The problem at this site is one of mixed chemistry. The target, a response regulator from Alphaproteobacteria (the sequence may be only one of its domains), offers a small greasy patch ringed by charged side chains of both signs. Proteins of this family are typically switched by phosphorylation of an aspartate. The binder is a nanobody, and both chains are numbered sequentially from their first residue.

Target sequence: MPLTGKRILVVEDEPIIAFSLEDMLLEDGADVVAVGSLEEGLDQVKAGAFDFAILDINLHGKKSYPIAFELVRKGVRFVFASGYGDAEHPAELADVTTLTKPYVLDDIRDIAIDN

Starting nanobody: EVQLVESGGGLVQPGGSLRLSCAASGRTDFVYAMAWFRQAPGQEREFVAGIDLIDDSTLYADSVRGRFTNSRDNSKNTLYLQMNSLRAEDTAVYYCAARPYTDDDDISLPRLYQYWGQGTLVTVSS

Predicted structure:
């Protein structure tokens, strides 16, 4: 299992997308926490210890950047998952990998393994 | 860029009620708190009530706690201030303000707010 021993946070407000991503990561042996809101995502990052995170750029009409900044502060590697037409990132996050939806799940897997 | 338009101000007797509205438009996806501030003549702008748009928690100045209720429309980026039991000292121009994300959690600090409305006058007088 390529992700055995990894704790992965998924922040995604579309339930079908979140379930699909969670299923893929669980199939690879990961321990997955999936949440659907800015509040839940922030709570998880502050309280938890994660090896990697996958962070949707838009959560219920707000940019997820508060979560991204907390991940940077904690030294947790992450990627953005973006939909069509998403805006440019703040300069502080310009180097974060952004995967455009519909993304290929193998790309996320490869980045998560390479942490 | 965010635009804020206040409405609902007016003249009311002591003990009366008013409801202020603030409609936000533009880049509201980058706004993580909204608040009402007020300014009486010769006074500095003071915090009245605010809402954290991440967790929907509210904060009130002690002078309005129990009399004012801050709320928002879930889908419309509109902030409301229900003002009950109004007193003469509530007379002021009321401003809606919005701010981007910042590390400082204190939503009562006016200097952290980038976007301001034009204000709406509330006069409480017999």
């Amino acid at each position: 299992m390529p992700l055995t021993g990894k704790r992965i946070l998924v922040v995604e407000d579309e339930p079908i997308i979140a379930f699909s991503l969670e299923d893929m990561l669980l199939e690879d042996g990961a321990d997955v926490v999936a949440v659907g809101s800015l509040e839940e995502g922030l709570d998880q990052v502050k309280a938890g210890a994660f090896d990697f995170a996958i962070l949707d750029i838009n959560l219920h009409g707000k940019k997820s950047y508060p979560i991204a900044f907390e991940l940077v502060r904690k030294g947790v590697r992450f990627v953005f998952a973006s939909g069509y037409g998403d805006a440019e990132h703040p300069a502080e996050l310009a180097d974060v990998t952004t995967l455009t939806k519909p993304y290929v799940l193998d790309d996320i897997r490869d980045i998560a393994i390479d942490n | 860029e965010v635009q804020l338009v206040e409405s609902g101000g007016g003249l009311v007797q002591p003990g009366g009620s008013l409801r202020l509205s603030c409609a936000a438009s533009g880049r509201t996806d980058f706004v993580y708190a909204m608040a009402w501030f007020r300014q009486a003549p010769g006074q500095e702008r003071e915090f009245v009530a605010g809402i954290d748009l991440i967790d929907d928690s509210t904060l009130y100045a002690d002078s309005v706690r129990g009399r004012f209720t801050n709320s928002r429309d879930n889908s419309k980026n509109t902030l409301y201030l229900q003002m009950n039991s109004l007193r003469a000292e509530d007379t002021a121009v009321y401003y809606c303000a919005a701010r981007p994300y910042t590390d400082d959690d204190d939503i009562s600090l006016p200097r952290l707010y980038q976007y301001w409305g034009q204000g709406t006058l509330v006069t409480v007088s017999s």

On the target, L38, L42, P66 and F69 make up the greasy part. Around them sit the acids E39, D43 and E70 and the bases K46, K62, K63 and R73, with Y65 alongside. A binder must cover the first group without leaving the second badly matched.

In the starting model, CDR1 of the nanobody ran along K62 and K63. D29 formed a salt bridge with K63, and the two backbones hydrogen-bonded. In CDR2, I54 sat on L38, E39, L42 and P66, while D55 lay close to E39, acid beside acid. In CDR3, Y101 covered P66 and F69.

All structures here are predicted, and every change in binding is a model's estimate from those predicted interfaces, not a laboratory measurement.

## Variant 1: L53Y + Y101V

This variant swapped L53 in CDR2 for tyrosine and Y101 in CDR3 for valine. The modelled interaction got much weaker, and the template stayed as it was. L53 had rested on the target's K62, and Y101 on P66 and F69. With both mutations in place, the model settled on no reliable pose, so the new contacts cannot be read. Valine is smaller than tyrosine and has no ring, which may have left P66 and F69 poorly covered, but the pair cannot be separated here.

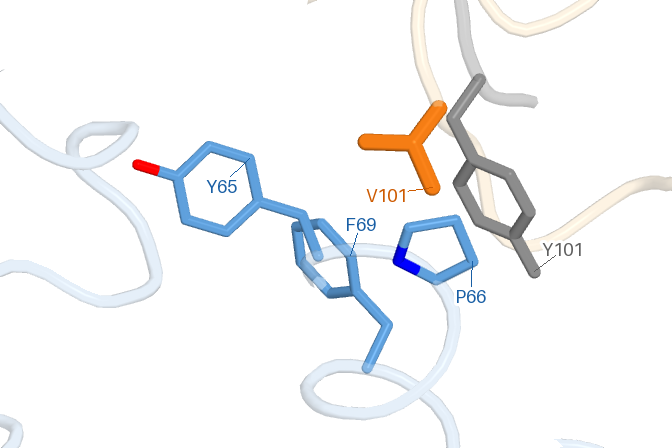
Close-up of Y101V near target residues Y65, P66 and F69, with the old side chain in gray, the new one in orange and the target in blue. Here and below, any dashes link polar atoms that lie close in one sampled model; the text follows the consensus of the predictions, so the two can differ.

## Variant 2: I54K

Here I54, in CDR2, became lysine. The mutation was predicted to be strongly deleterious and was not kept. Isoleucine had lain against L38, E39, L42 and P66 of the target, and no dependable placement emerged for its replacement. A likely reason is that a charged side chain is a poor match for a mostly greasy surface; E39, though of opposite charge, did not rescue it.

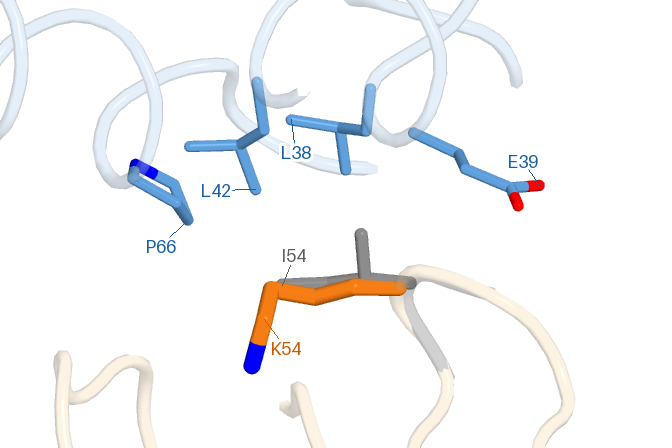
Close-up of I54K, laid onto the template's pose, with target residues L38, E39, L42 and P66.

## Variant 3: I54A

The same CDR2 position was next given alanine, which stays nonpolar but is much smaller. Modelled binding again fell sharply, leaving the template unchanged. The isoleucine's contacts with L38, E39, L42 and P66 had no trustworthy counterpart in the variant. Lost bulk is the probable cause: alanine has too little side chain to fill the space that isoleucine had occupied.

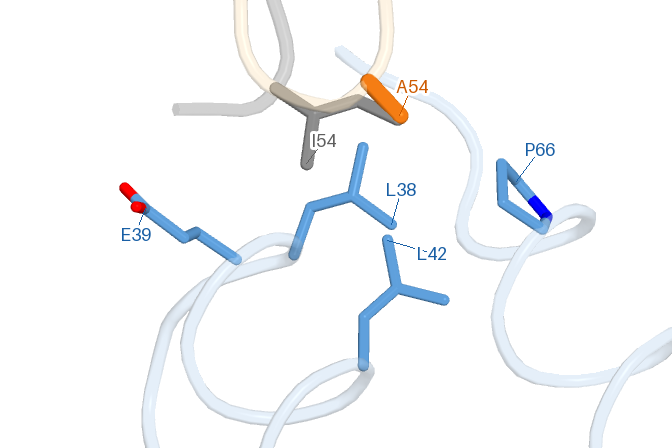
Close-up of I54A with target residues L38, E39, L42 and P66.

## Variant 4: D29Y

D29, in CDR1, was replaced by tyrosine. This was predicted to be highly deleterious, and the aspartate was retained. D29 had paired with K63 of the target through both a salt bridge and a backbone-to-backbone hydrogen bond. No well-defined pose was found with tyrosine. The loss of negative charge opposite a lysine offers a plausible explanation, since tyrosine cannot form that salt bridge.

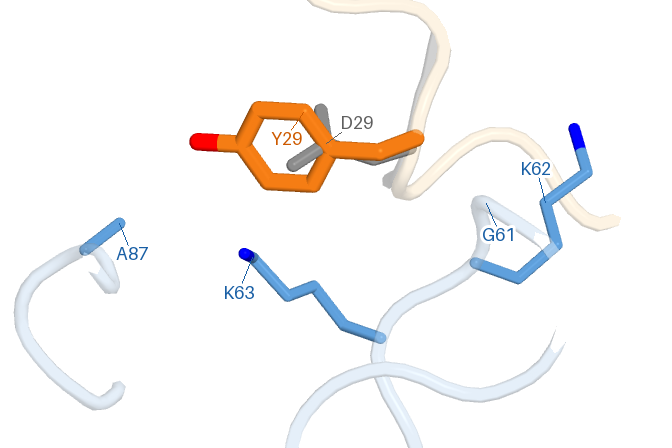
Close-up of D29Y, laid onto the template's pose, with target residues G61, K62, K63 and A87.

## Variant 5: D55H + D103H

Two aspartates became histidines, one in CDR2 and one in CDR3. The modelled interaction got stronger, and the variant became the new template. D55 had sat against E39 with a like charge; H55 still touched E39 and now hydrogen-bonded to D43. D103 had made no steady contact, whereas H103 hydrogen-bonded to E70 and R73 and lay against R73. Y101 also gained contacts with L42 and E70, including a hydrogen bond to E70.

There were losses too: the backbone pairing of D29 with K63, and the contact of L53 with K62. Removing negative charge near the target's acids probably helped, but the two mutations were not tested apart.

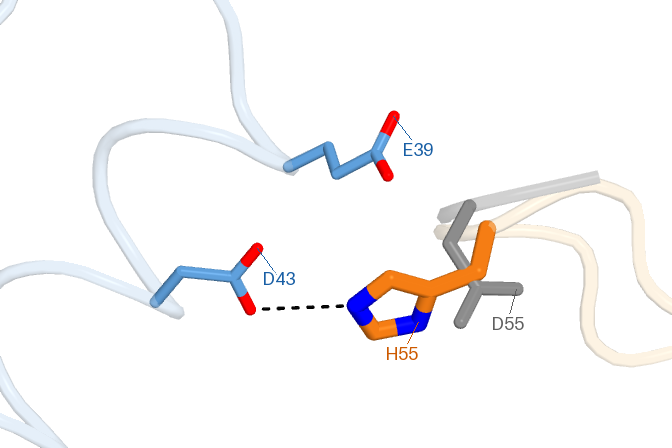
Close-up of D55H with target residues E39 and D43.

## Variant 6: F30I

F30, in CDR1, was changed to isoleucine. The mutation was predicted to be beneficial, and the template now carried it along with both histidines. In the preceding template, F30 had touched Y65 and P90; I30 touched Y65 and K63 instead. The backbone hydrogen bond between D29 and K63 returned, although R27 of the nanobody now lay near K63 with the same charge. The smaller, still greasy side chain may simply have fitted better beside Y65 and let the neighbouring contacts re-form.

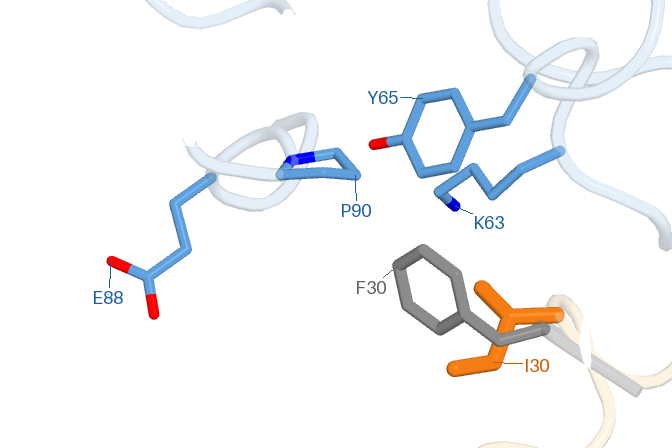
Close-up of F30I with target residues K63, Y65, E88 and P90.

## Variant 7: Y101R

In CDR3, arginine took the place of Y101. Modelled binding became much weaker, so the mutation was dropped. By this stage Y101 was in contact with L42, P66, F69 and E70, and hydrogen-bonded to E70. Arginine could in principle have paired with E70, yet no convincing pose appeared. Its charge and lack of an aromatic ring probably suited the greasy neighbours poorly.

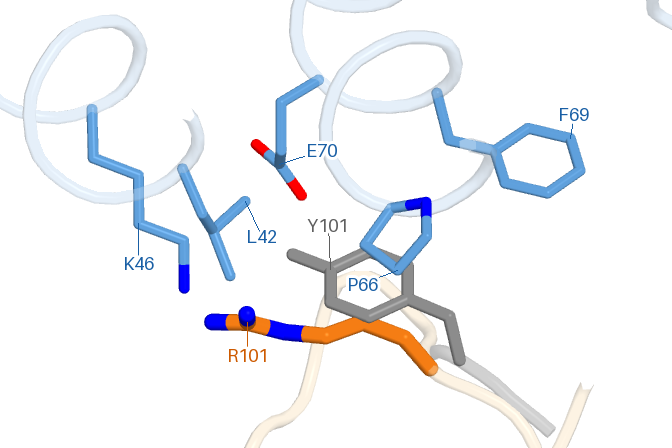
Close-up of Y101R, laid onto the template's pose, with target residues L42, K46, P66, F69 and E70.

## Variant 8: D29Q + Y101F

This variant combined glutamine at position 29 with phenylalanine at 101. It was predicted to be much worse than the template, which stayed in place. Q29 kept the backbone hydrogen bond and the contact with K63 but lost the salt bridge. F101 still covered P66 and F69, but no longer touched L42 or E70, and the hydrogen bond to E70 was gone. H55 also lost its hydrogen bond to D43. Both mutations removed polar pairing, a reasonable cause of the drop, though their shares are unknown.

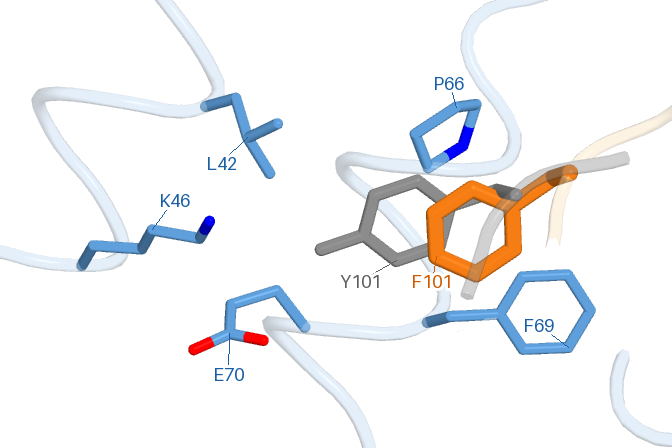
Close-up of Y101F with target residues L42, K46, P66, F69 and E70.

## Variant 9: Y101D

Aspartate was then placed at position 101. The effect was predicted to be strongly deleterious, and tyrosine remained. The contacts of Y101 with L42, P66, F69 and E70 were replaced by no reliable arrangement. Aspartate is small and negatively charged, so it would be expected both to cover the greasy residues badly and to be repelled by E70.

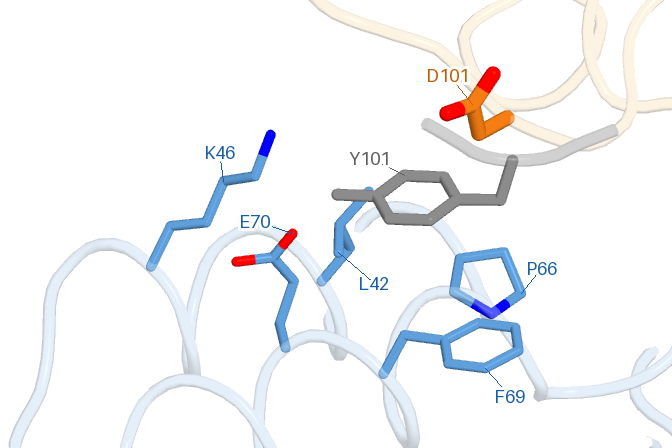
Close-up of Y101D, laid onto the template's pose, with target residues L42, K46, P66, F69 and E70.

## Variant 10: D29W

Tryptophan replaced D29 in CDR1. The modelled interaction weakened greatly, and the template did not change. Yet W29 touched K63, Y65, E88 and P90, while R27 and D56 of the nanobody gained salt bridges with E88 and K62. Against this, D29's salt bridge and backbone hydrogen bond to K63 disappeared, as did T28's backbone hydrogen bond to K62. Losing the acid opposite K63 may have mattered most, but the contact list alone does not explain so large a fall.

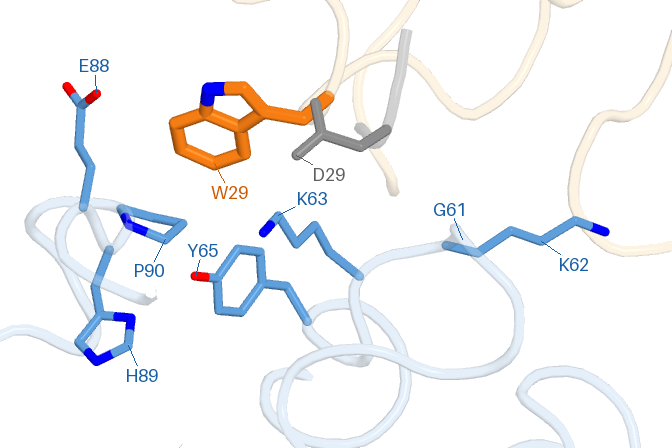
Close-up of D29W with target residues G61, K62, K63, Y65, E88, H89 and P90.

## Variant 11: D29N + D105N

Two aspartates, D29 in CDR1 and D105 in CDR3, became asparagines. Predicted binding was far weaker, and neither mutation was carried forward. N29 kept the backbone hydrogen bond and the contact with K63, but not the salt bridge. At position 105, contact with K46 was marginal before and after. The lost charge at 29 is the clearest difference, although the joint test cannot rule out a contribution from D105N.

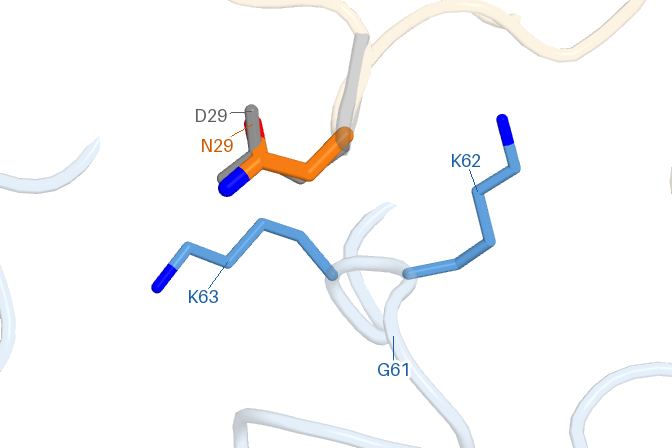
Close-up of D29N with target residues G61, K62 and K63.

## Variant 12: H103Y

H103, in CDR3, was exchanged for tyrosine. The change was predicted to be roughly neutral, and the template kept its histidine. H103 had hydrogen-bonded to E70 and R73. Y103 instead hydrogen-bonded to the backbone of F69 and lay against F69, E70 and R73. One set of contacts seems to have made up for the other, as both side chains combine a ring with a polar group.

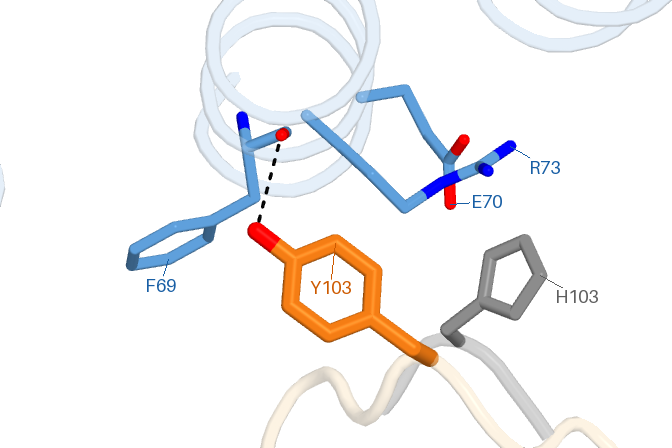
Close-up of H103Y with target residues F69, E70 and R73.

## Variant 13: V31Y + Y101M

V31 in CDR1 became tyrosine, and Y101 in CDR3 became methionine. Together they were predicted to be highly deleterious, and the template was left alone. V31 had used its backbone to hydrogen-bond to K62, while Y101 had contacted L42, P66, F69 and E70. Neither new side chain had a dependable position. Methionine is greasy but lacks tyrosine's ring and hydroxyl, a possible factor; the part played by V31Y is unclear.

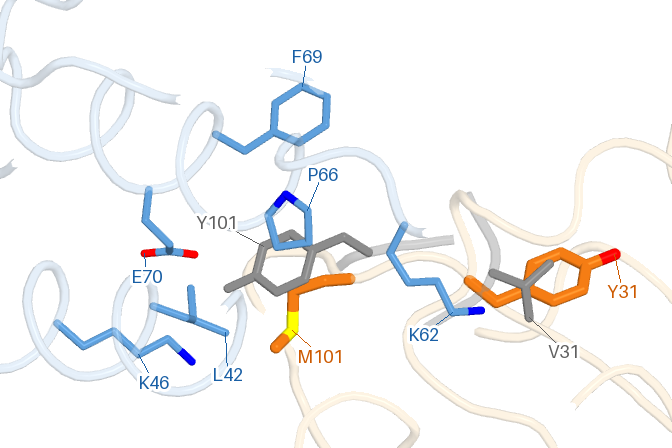
Close-up of V31Y and Y101M, laid onto the template's pose, with target residues L42, K46, K62, P66, F69 and E70.

## Variant 14: I30E + Y32Q

Both mutations fell in CDR1: glutamate at position 30 and glutamine at 32. Modelled binding dropped severely, and the template stood. I30 had touched K63 and Y65, but E30 made no steady contact, even with a lysine nearby. Y32 had covered L38 and P66 and hydrogen-bonded to the backbone of K63; Q32 kept only P66. Backbone hydrogen bonds from T28 and D29 were lost, and one from L53 to K62 was gained. Swapping two largely nonpolar surfaces for polar ones probably cost contact, with the shares unresolved.

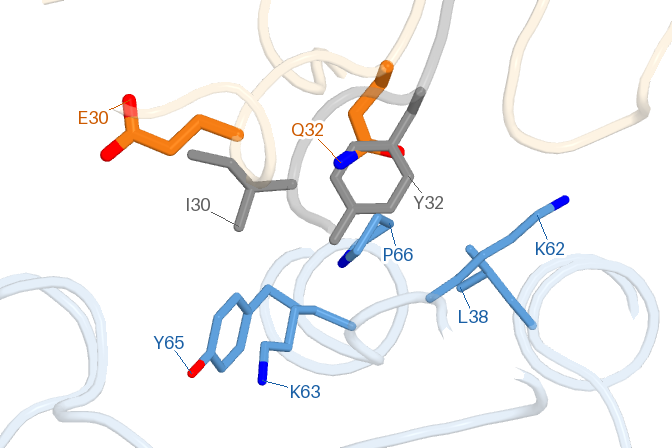
Close-up of I30E and Y32Q with target residues L38, K62, K63, Y65 and P66.

## Variant 15: I54P + Y101L

Proline at position 54 was paired with leucine at 101. This combination was predicted to be much weaker than the template and was set aside. The positions had together covered L38, L42, P66 and F69, along with E39 and E70. The model gave no credible pose for either replacement. Both are nonpolar, so greasiness alone was apparently not enough; leucine, for one, cannot hydrogen-bond to E70 through its side chain.

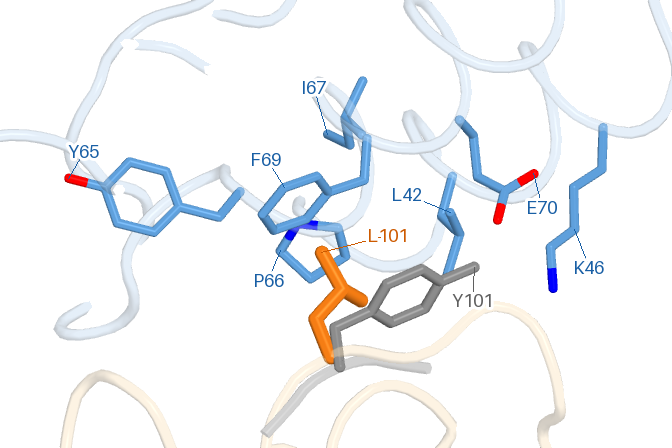
Close-up of Y101L, laid onto the template's pose, with target residues L42, K46, Y65, P66, I67, F69 and E70.

## Variant 16: D29E

Glutamate replaced D29, keeping the negative charge on a longer side chain. Even so, the mutation was predicted to be severely deleterious, and aspartate stayed. The binder's pose shifted, E29 made no steady contact with the target, and I30 lost its contact with K63. The extra length is the likely culprit, suggesting that charge at this position helps only when the side chain is also the right size.

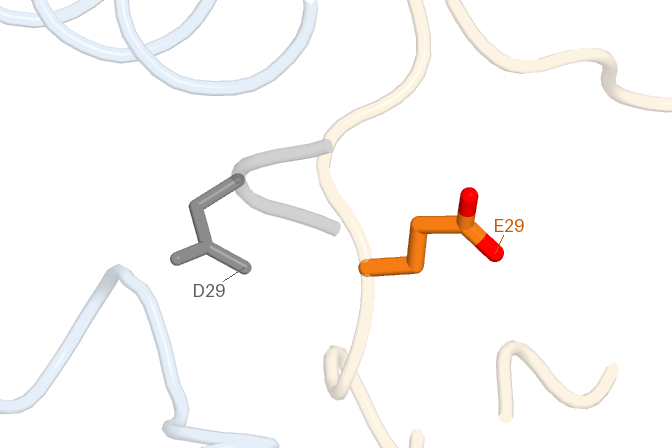
Close-up of D29E, with the old binder laid onto the new pose and no target residue close enough to be drawn.

## Variant 17: D29Y

Tyrosine was tried again at position 29, this time in the template carrying I30, H55 and H103. The prediction was once more strongly deleterious, and the template was unchanged. D29's salt bridge and backbone hydrogen bond to K63 had no reliable replacement. As in the starting design, an uncharged ring appears to be a poor substitute for a short acid facing lysine.

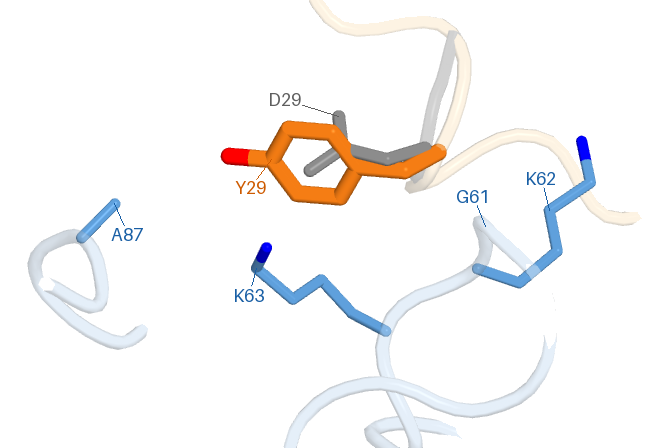
Close-up of D29Y, laid onto the template's pose, with target residues G61, K62, K63 and A87.

## The resulting design

The best design carried F30I, D55H and D103H. Its predicted binding was far stronger than that of the starting nanobody, and its modelled interface was confident.

Final nanobody: EVQLVESGGGLVQPGGSLRLSCAASGRTDIVYAMAWFRQAPGQEREFVAGIDLIHDSTLYADSVRGRFTNSRDNSKNTLYLQMNSLRAEDTAVYYCAARPYTHDDDISLPRLYQYWGQGTLVTVSS

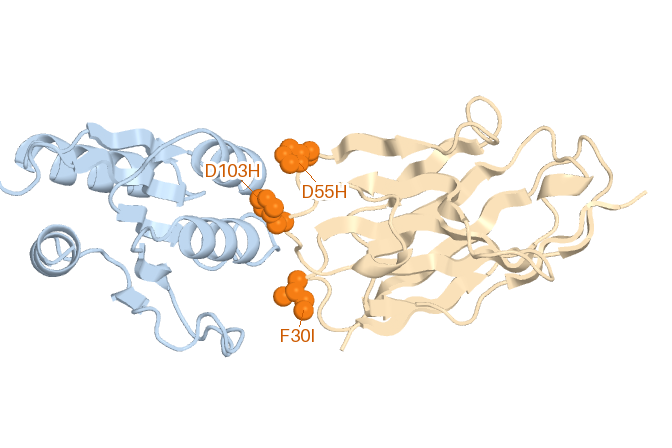
The whole final complex, with the target in pale blue, the binder in pale orange and the side chains that differ from the start as orange spheres.

## What this target wants from a binder

The predictions favor a short acid at position 29, facing K63. Tyrosine and tryptophan did badly there alone, as did the longer glutamate; asparagine and glutamine also failed, though each came with a second mutation.

Position 54 calls for a bulky, greasy side chain over L38, L42 and P66. Lysine and alanine each failed alone, and proline failed in company.

Position 101 favors tyrosine, whose ring covers L42, P66 and F69 while it hydrogen-bonds to E70. Arginine and aspartate were poor alone. Valine, phenylalanine, methionine and leucine were tested only in losing pairs, so the case against them is less certain.

At position 30, isoleucine beside Y65 and K63 was preferred to phenylalanine. Glutamate there and glutamine at 32 lost as a pair, which hints that Y32 is also worth keeping.

Near E39, D43 and E70, histidines at 55 and 103 were favored together over aspartates, without showing which mattered more. Tyrosine served about as well at 103. The main things to avoid are acids beside the target's acids, charge or too little bulk over the greasy patch, and any loss of the close match between D29 and K63.